The target is an ABM domain-containing protein from Actinomycetes.

Target sequence: MPIRVMVSARIQEKDRDAFEEAYRSVTAAVRGTPGHLRDELLRDAEEPGRYVLLAEWESEEAFRAWEDAPGHRETAAPMFPYWSGGGIERRIYDLRARLDGVPSHG

Starting binder sequence: MTRAERERQLEELLAAMRAGLRRLPEEIAGRDPNDPQYRYVARGAPKLYKAAIAWAERELRRVRR

Predicted complex (target, then binder):
Amino acid sequence: MPIRVMVSARIQEKDRDAFEEAYRSVTAAVRGTPGHLRDELLRDAEEPGRYVLLAEWESEEAFRAWEDAPGHRETAAPMFPYWSGGGIERRIYDLRARLDGVPSHG
Amino acid sequence: MTRAERERQLEELLAAMRAGLRRLPEEIAGRDPNDPQYRYVARGAPKLYKAAIAWAERELRRVRR
Repeated sequence: MPIRVMVSARIQEKDRDAFEEAYRSVTAAVRGTPGHLRDELLRDAEEPGRYVLLAEWESEEAFRAWEDAPGHRETAAPMFPYWSGGGIERRIYDLRARLDGVPSHG
Repeated sequence: MTRAERERQLEELLAAMRAGLRRLPEEIAGRDPNDPQYRYVARGAPKLYKAAIAWAERELRRVRR
């Protein structure tokens, strides 16, 4: 069953550029992991300090295997200094329905 | 960002990580053990702090080169 993993955090203004770069580095290291489908970093349009990391995995089992693997903490380490100030929440959702839009003509 | 600004940022991050690791036992003791968000963070927190410290120390060495 496909899932969505959502992590939200508040990032101080002085750290936002460095955090976004850290996110790109971490997700480059996750790319190719079995079951990992997509990763996106979202910034709240009205509160620029609020971020959501949204990951898509083929199954909860695949995500848990990655999360529990040796070396996971080292992979995520570049982002953690920016999270440690609090406000971190993680939710895992089962995908129950999906409608894909029609791509715009490019 | 200049090298000097990056160095200062990393020093601040490293200090924050070390302080957080020192406070972690007290924070764990003061939390509701039934809170799912607490259990997720607390289960891996010591290892994550240590990994982040090691990463920041490596980055500082790189910037100071």

All structures and binding effects described here are computed, not measured.

Is the binder change Leu48Tyr/Trp55Phe positive, negative or null for affinity? Negative, by prediction, relative to the parent (the best design so far, here the starting one). In the binder's second helix, Leu48 rests against target Arg73 and Phe80, and Trp55 covers target Pro78 and Pro81. The candidate cannot be placed reliably on the target, so crowding by tyrosine and poorer coverage by phenylalanine are only possible explanations. The parent stays.

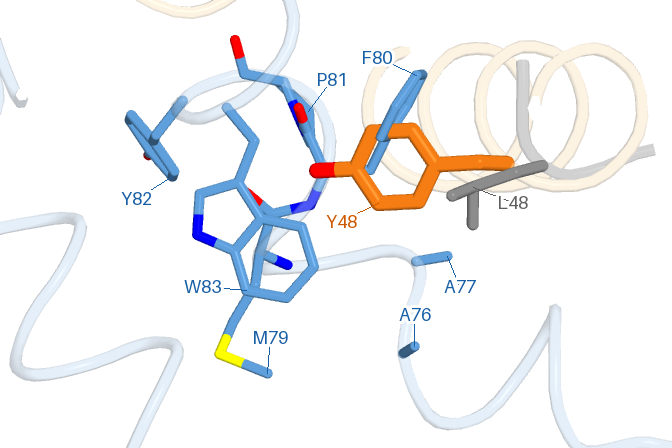
Leu48Tyr is overlaid on the parent's pose, with the old side chain gray, the new one orange, and target residues including Ala77 and Phe80 blue. The close-ups each come from a single predicted structure, whose polar contacts are dashed; only those that persist from model to model count as bonds in the text.

Does Gln37Arg/Leu48Ala make the binder stick better? No, predicted binding worsens, and neither change is kept. Binder Gln37 lies against target Glu89 and hydrogen-bonds to the backbone of target Arg90. Arginine would bring positive charge near Arg90, while alanine would give up most of leucine's nonpolar surface. Either could hurt, but the candidate's position is too uncertain to tell.

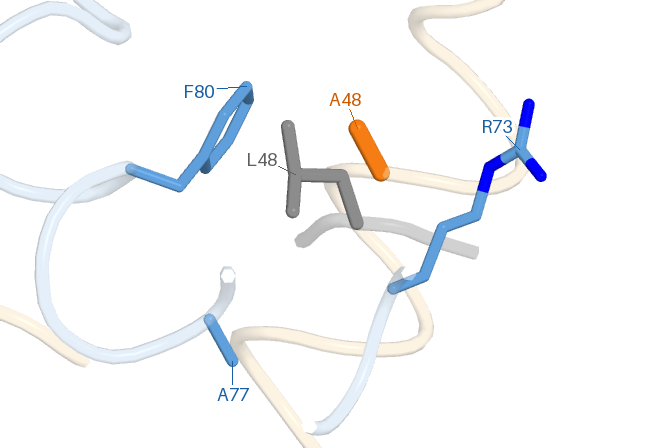
Leu48Ala is shown with target Arg73, Ala77 and Phe80.

Is Leu48Phe/Ala52Phe worth pursuing for binding? No, it is expected to bind worse, so the parent stands. Binder Ala52 sits against target Phe80 and Pro81, one helical turn from binder Leu48. Two added rings may overfill this space, although no dependable model of the complex emerges to confirm it.

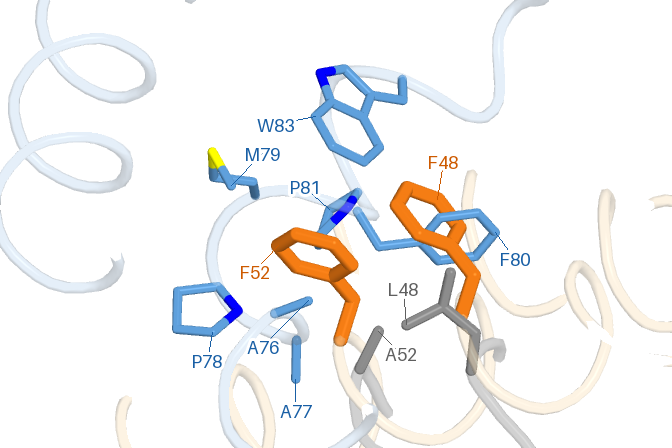
Leu48Phe/Ala52Phe is overlaid on the parent's pose near target Ala77, Phe80 and Pro81.

How does Gly44Gln/Ala45Leu rate for affinity? Strongly positive in the prediction, and it becomes the parent. Binder Gly44 only grazes target Arg73, and binder Ala45 has no consistent partner. The new glutamine reaches target Glu67 and hydrogen-bonds to target Asp68, while the leucine meets target Phe80 and Ile88. Binder Met17 loses touch with target Phe80 and Ser84, but matching polar with polar and nonpolar with nonpolar apparently outweighs that. The two changes' shares cannot be separated.

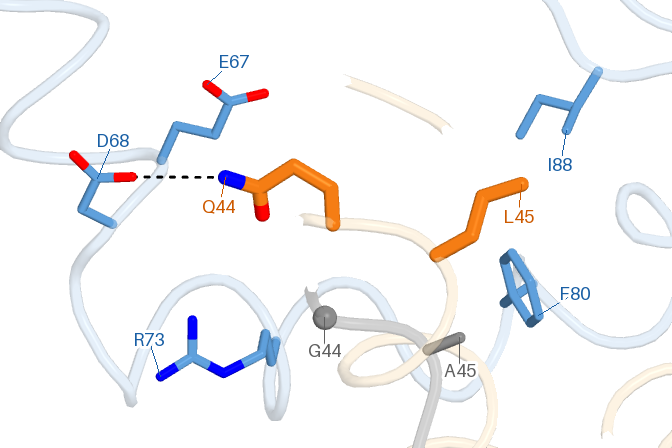
Gly44Gln/Ala45Leu is shown with target Glu67, Asp68, Phe80 and Ile88.

Would Gln37Ile/Ala52Gly tighten the binder's hold? No, computed binding is far worse, and the candidate is dropped. Isoleucine touches target Arg90, but its side chain cannot make glutamine's hydrogen bond to the backbone there. Glycine loses alanine's close fit with target Phe80 and Pro81. Binder Tyr40 and Leu45 also leave target Ile88, and a hydrogen bond gained between binder Gln9 and target Asp15 seems insufficient compensation.

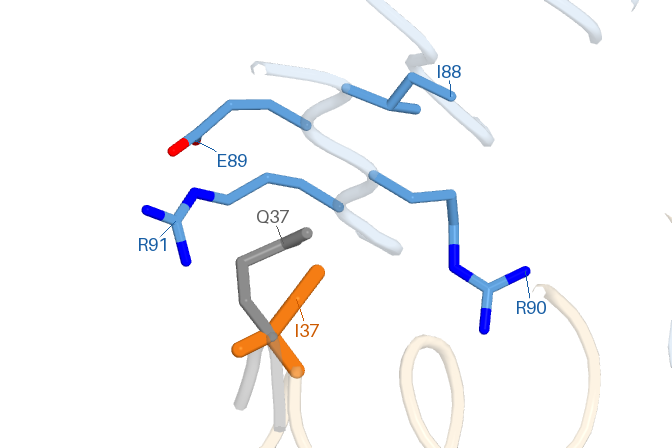
Gln37Ile is shown with target Ile88, Glu89, Arg90 and Arg91.

Does Tyr40Trp/Trp55Phe merit following up? No, it is predicted to bind far worse. In the parent, Tyr40 lies against target Ile88 and Arg90, and Trp55 spans target Ala77, Pro78 and Pro81. Both positions stay aromatic, which suggests that ring size or shape matters at one or both, but the candidate has no reliable placement.

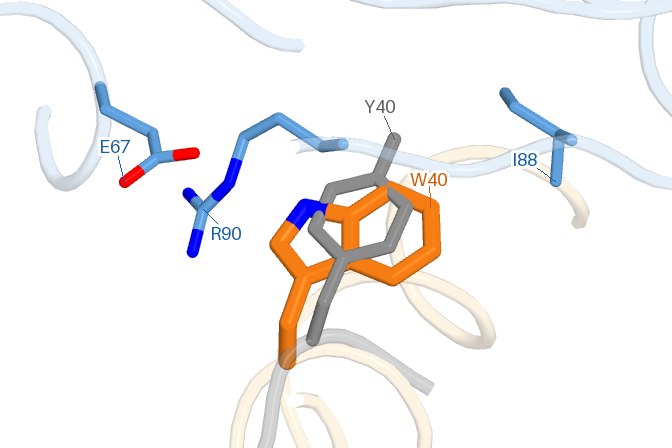
Tyr40Trp is overlaid on the parent's pose near target Glu67, Ile88 and Arg90.

Is Tyr40Trp/Ala51Asn a gain, a loss or neutral for affinity? A large predicted loss, so the parent remains. Binder Ala51 fits against target Arg73, where asparagine would add bulk and polarity. The new contacts are unresolved. Tryptophan at binder position 40 is suspect after two poor results, though neither tests it alone.

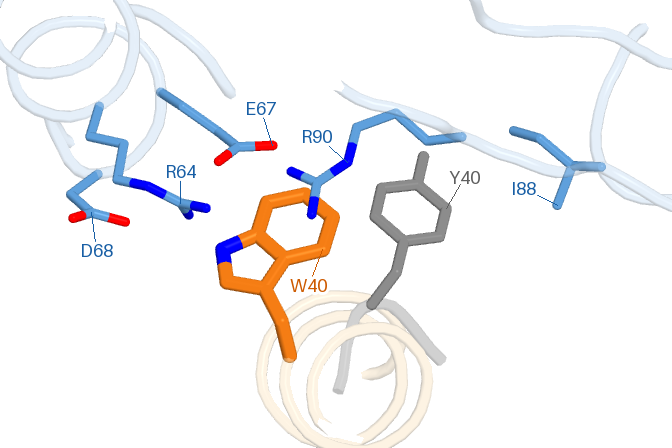
Tyr40Trp is overlaid on the parent's pose among target Arg64, Asp68, Ile88 and Arg90.

Does Tyr40Phe/Gln44Leu help the binder stick? No, modelled binding weakens, and the pair is set aside. Phenylalanine keeps tyrosine's contacts with target Ile88 and Arg90. Leucine touches target Glu67 and His72 but forfeits the hydrogen bond to target Asp68. That loss is a plausible cause, even with binder Gln9 gaining a bond to target Asp15, although the missing tyrosine hydroxyl may also matter.

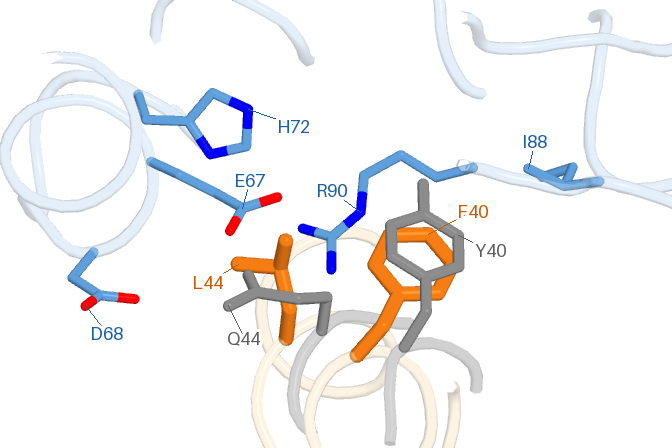
Tyr40Phe/Gln44Leu is shown with target Glu67, Asp68, His72, Ile88 and Arg90.

Is Leu48Phe/Ala51Leu worth taking forward? No, its predicted binding is much weaker. Binder Leu48 and Ala51 both adjoin target Arg73, and Leu48 also meets target Phe80. Enlarging both may hold the helix away from the target, a tentative reading because the bound arrangement is uncertain.

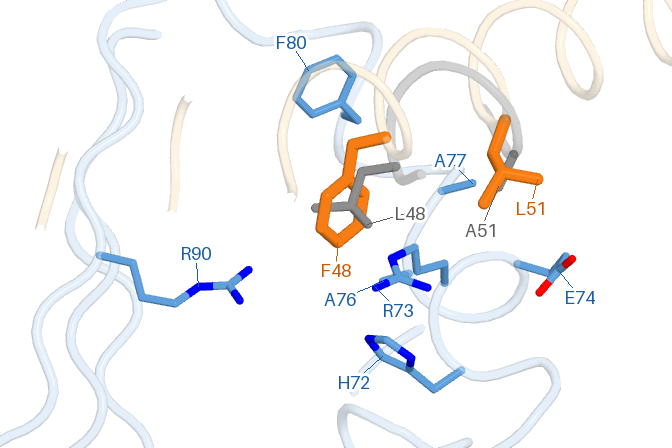
Leu48Phe/Ala51Leu is shown with target residues including Arg73, Ala77 and Phe80.

Should Arg23Glu/Ala52Gly be rated positive, negative or null? Positive for predicted affinity, making it the new parent. Binder position 23 has no lasting target contact before or after, and Gly52 only brushes the target's Ala77, Phe80 and Pro81. Elsewhere, binder Gln9 bonds to target Asp15 and binder Met17 regains target Phe80. Removing a methyl group may let the helices settle differently, or the charge reversal may help indirectly. Since Ala52Gly is tolerated here, suspicion for the earlier loss falls on Gln37Ile.

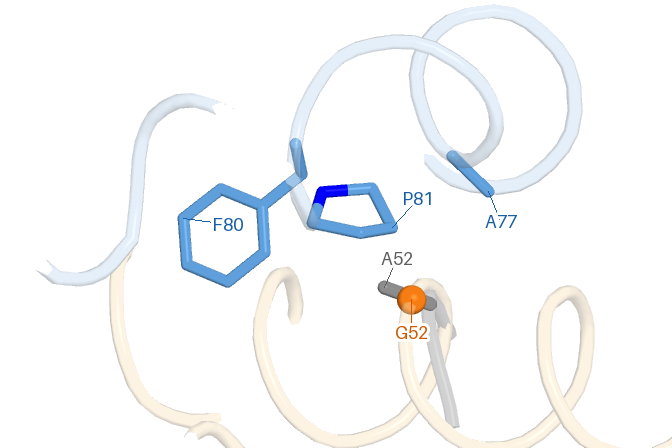
Ala52Gly is shown with target Ala77, Phe80 and Pro81.

Can Met17His/Arg39Gln improve the binder's grip? No, binding is predicted to fall sharply, and the parent is retained. Glutamine would remove a positive charge near target Arg64, which looks helpful. Histidine, however, puts a polar ring where flexible methionine lies against target Phe80 and Pro81. That may be the greater cost, but there is no trustworthy structure to check.

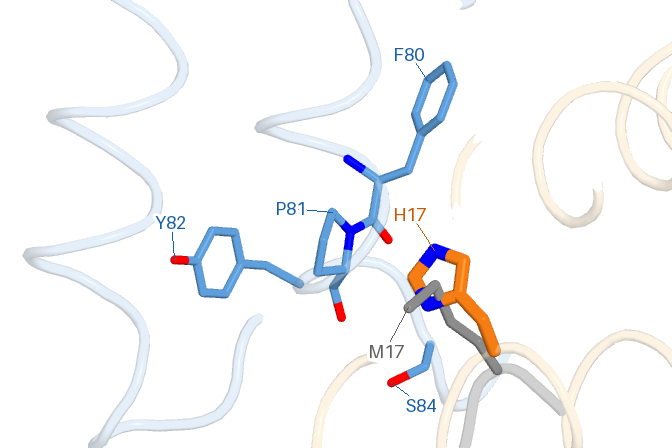
Met17His is shown with target Phe80, Pro81, Tyr82 and Ser84.

Is Glu12Gln/Tyr40Ser a candidate to pursue? No, it binds far worse in the calculation. Binder Glu12's salt bridge with target Lys14 becomes a hydrogen bond. Serine hydrogen-bonds to target Arg64 and Arg90 but lacks the ring that covers target Ile88. Binder Gln37 shifts from target Glu89 and Arg90 to Ile92, binder Asp35 pairs with target Arg91, and binder Met17 leaves target Phe80. The new links apparently cannot replace those lost.

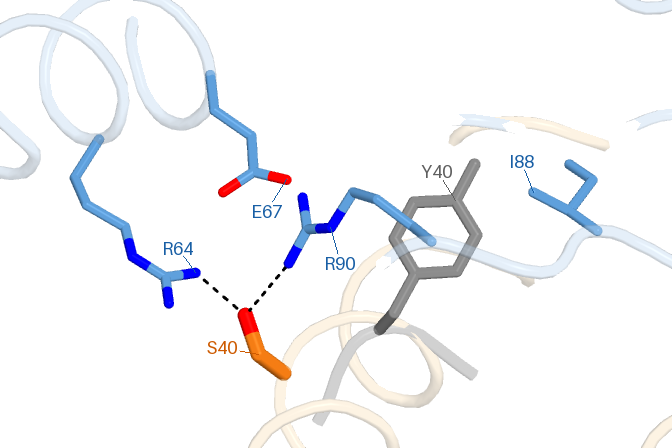
Tyr40Ser is shown with target Arg64, Glu67, Ile88 and Arg90.

Which way, if any, does Leu13Gln/Lys47Leu move affinity? Downward, by prediction, leaving the parent in place. Leucine at binder position 47 keeps contact with target Arg73 while removing a like charge. Glutamine at binder position 13, however, retains target Pro81 but loses Tyr82. Binder Arg6, Gln9 and Glu12 also lose their polar links to target Tyr82, Asp15 and Lys14, respectively, suggesting that Leu13 helps seat the first helix.

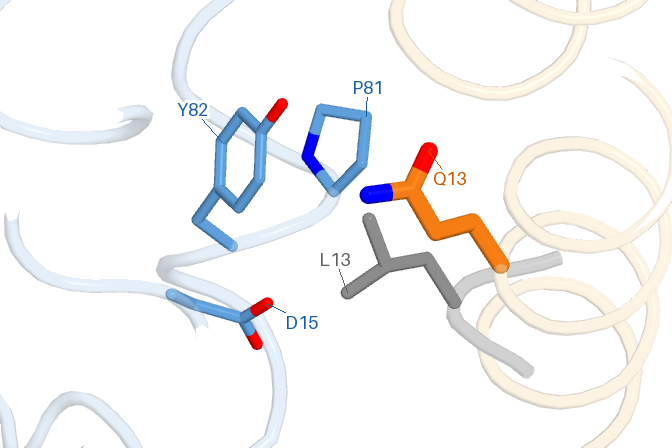
Leu13Gln is shown with target Asp15, Pro81 and Tyr82.

Does the binder stick better with Gln37His/Tyr40Glu? No, predicted binding is far poorer, and both changes are discarded. Glutamate might attract target Arg90, but it removes the ring lying against that residue and target Ile88. Histidine may also miss glutamine's hydrogen bond to the target backbone. Both ideas are conjecture, as the candidate finds no convincing position.

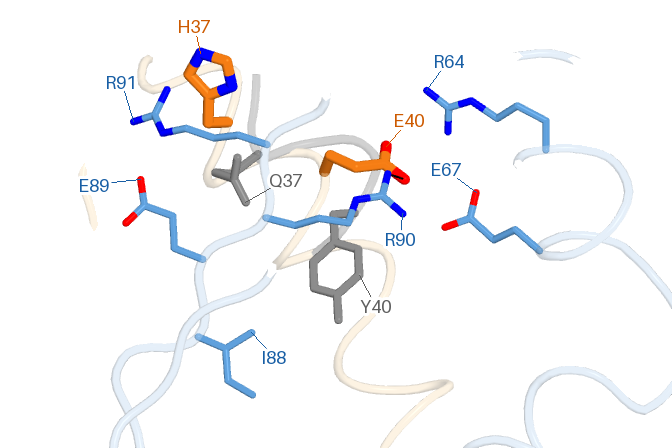
Gln37His/Tyr40Glu is shown with target residues including Ile88, Glu89 and Arg90.

Is Leu48Tyr/Gly52Ala worth keeping? No, it is expected to bind much worse. Tyrosine keeps target Phe80, adds contact with target His72 and Arg73, and hydrogen-bonds to His72. Alanine again fits against target Phe80 and Pro81, and binder Gln44 gains a bond to target Arg73. Yet binder Arg6, Gln9 and Met17 lose target Tyr82, Asp15 and Phe80, respectively. Added bulk on the second helix may lever the first away.

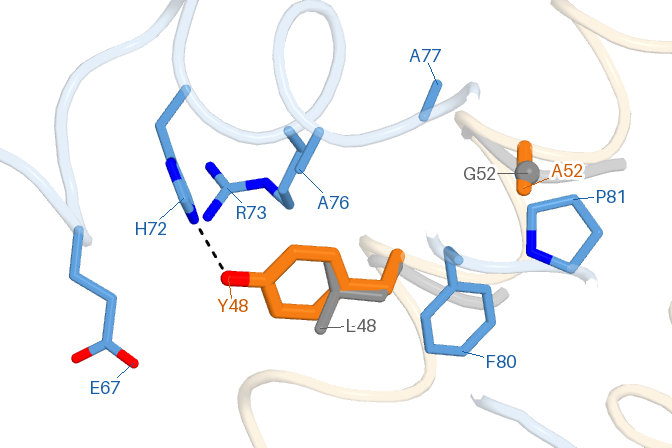
Leu48Tyr/Gly52Ala is shown with target His72, Arg73, Phe80 and Pro81.

Is the effect of Tyr49Ser/Trp55His positive, negative or null? Strongly negative for computed affinity, so the parent holds. Serine still touches target Phe80 but loses Ser84, and histidine keeps target Ala77 and Pro78 but loses Pro81. Broad aromatic faces suit proline rings, and the smaller replacements probably leave too much of this surface uncovered.

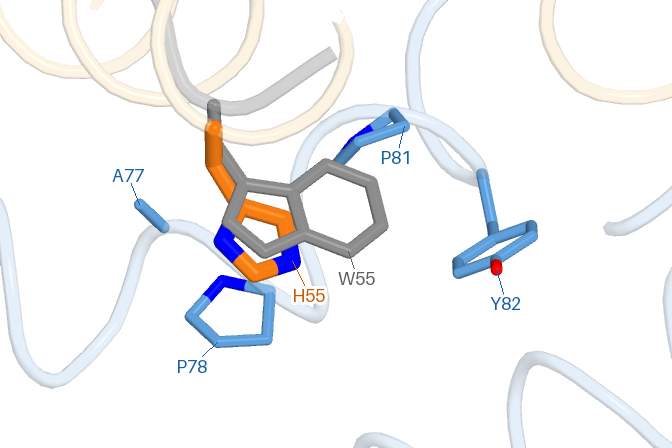
Trp55His is shown with target Ala77, Pro78, Pro81 and Tyr82.

Will Ala42Ser/Lys47His make the binder hold more tightly? Yes, predicted binding improves, and this becomes the parent. Neither residue at binder position 42 consistently touches the target. Histidine preserves lysine's contact with target Arg73 and, being mostly uncharged at neutral pH, plausibly relieves the repulsion. An indirect contribution from serine cannot be excluded.

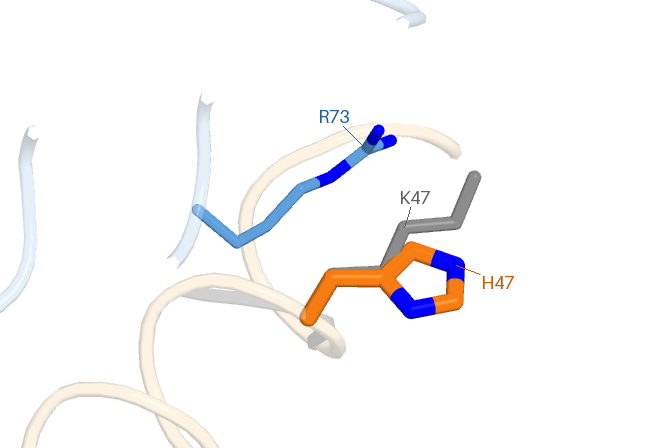
Lys47His is shown with target Arg73.

Does Leu48Ile/Gly52Met deserve pursuing? No, modelled binding is far weaker. Isoleucine branches closer to the backbone than leucine and may fit target Arg73 and Phe80 less well. Methionine needs room near target Phe80 and Pro81, where glycine takes almost none. Crowding is plausible, but the complex cannot be modelled with confidence.

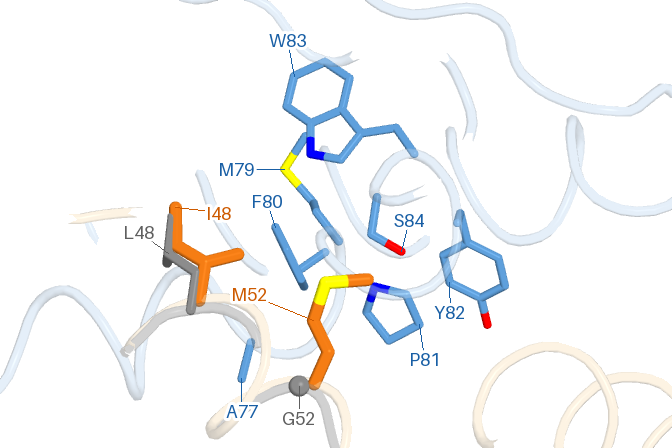
Leu48Ile/Gly52Met is overlaid on the parent's pose near target Ala77, Phe80 and Pro81.

The best design overall carries Arg23Glu/Ala42Ser/Gly44Gln/Ala45Leu/Lys47His/Ala52Gly. It is predicted to bind far better than the starting binder, with a confidently modelled interface.

Final binder sequence: MTRAERERQLEELLAAMRAGLRELPEEIAGRDPNDPQYRYVSRQLPHLYKAGIAWAERELRRVRR

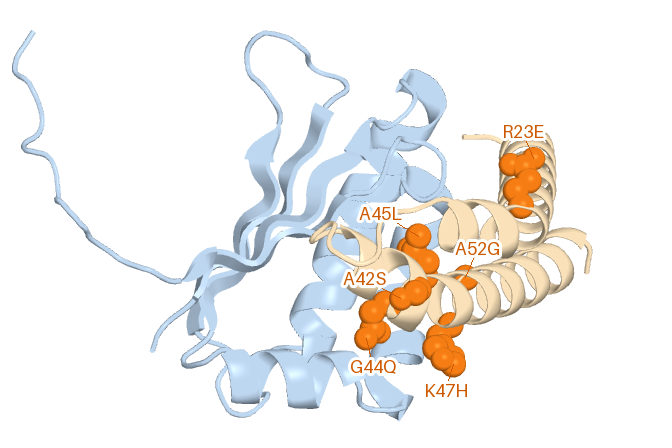
The final complex is shown with the target pale blue, the binder pale orange, and side chains that differ from the start as orange spheres.

The predictions favor a binder that covers the target's nonpolar patch around Pro78, Phe80 and Pro81, using aliphatic side chains at Leu13, Met17, Leu45 and Leu48 and broad rings at Tyr49 and Trp55. Binder Tyr40 adds a ring against target Ile88 and Arg90. Nearby, they favor small residues at binder positions 51 and 52, and a mostly neutral histidine at 47 beside target Arg73.

Around this core, the favored side chains are polar. Binder Gln44 hydrogen-bonds to target Asp68, and binder Gln37 to the backbone of target Arg90. Binder Arg6, Gln9, Glu12 and Arg58 pair with target Tyr82, Asp15, Lys14 and Glu74, respectively.

Because the changes come in pairs, these preferences for single positions are inferences. With that caution, the predictions argue against replacing binder Leu48 or Tyr40, putting bulky residues at 51 or 52, shrinking the rings at 49 and 55, making 13 or 17 polar, or giving up the glutamines at 37 and 44.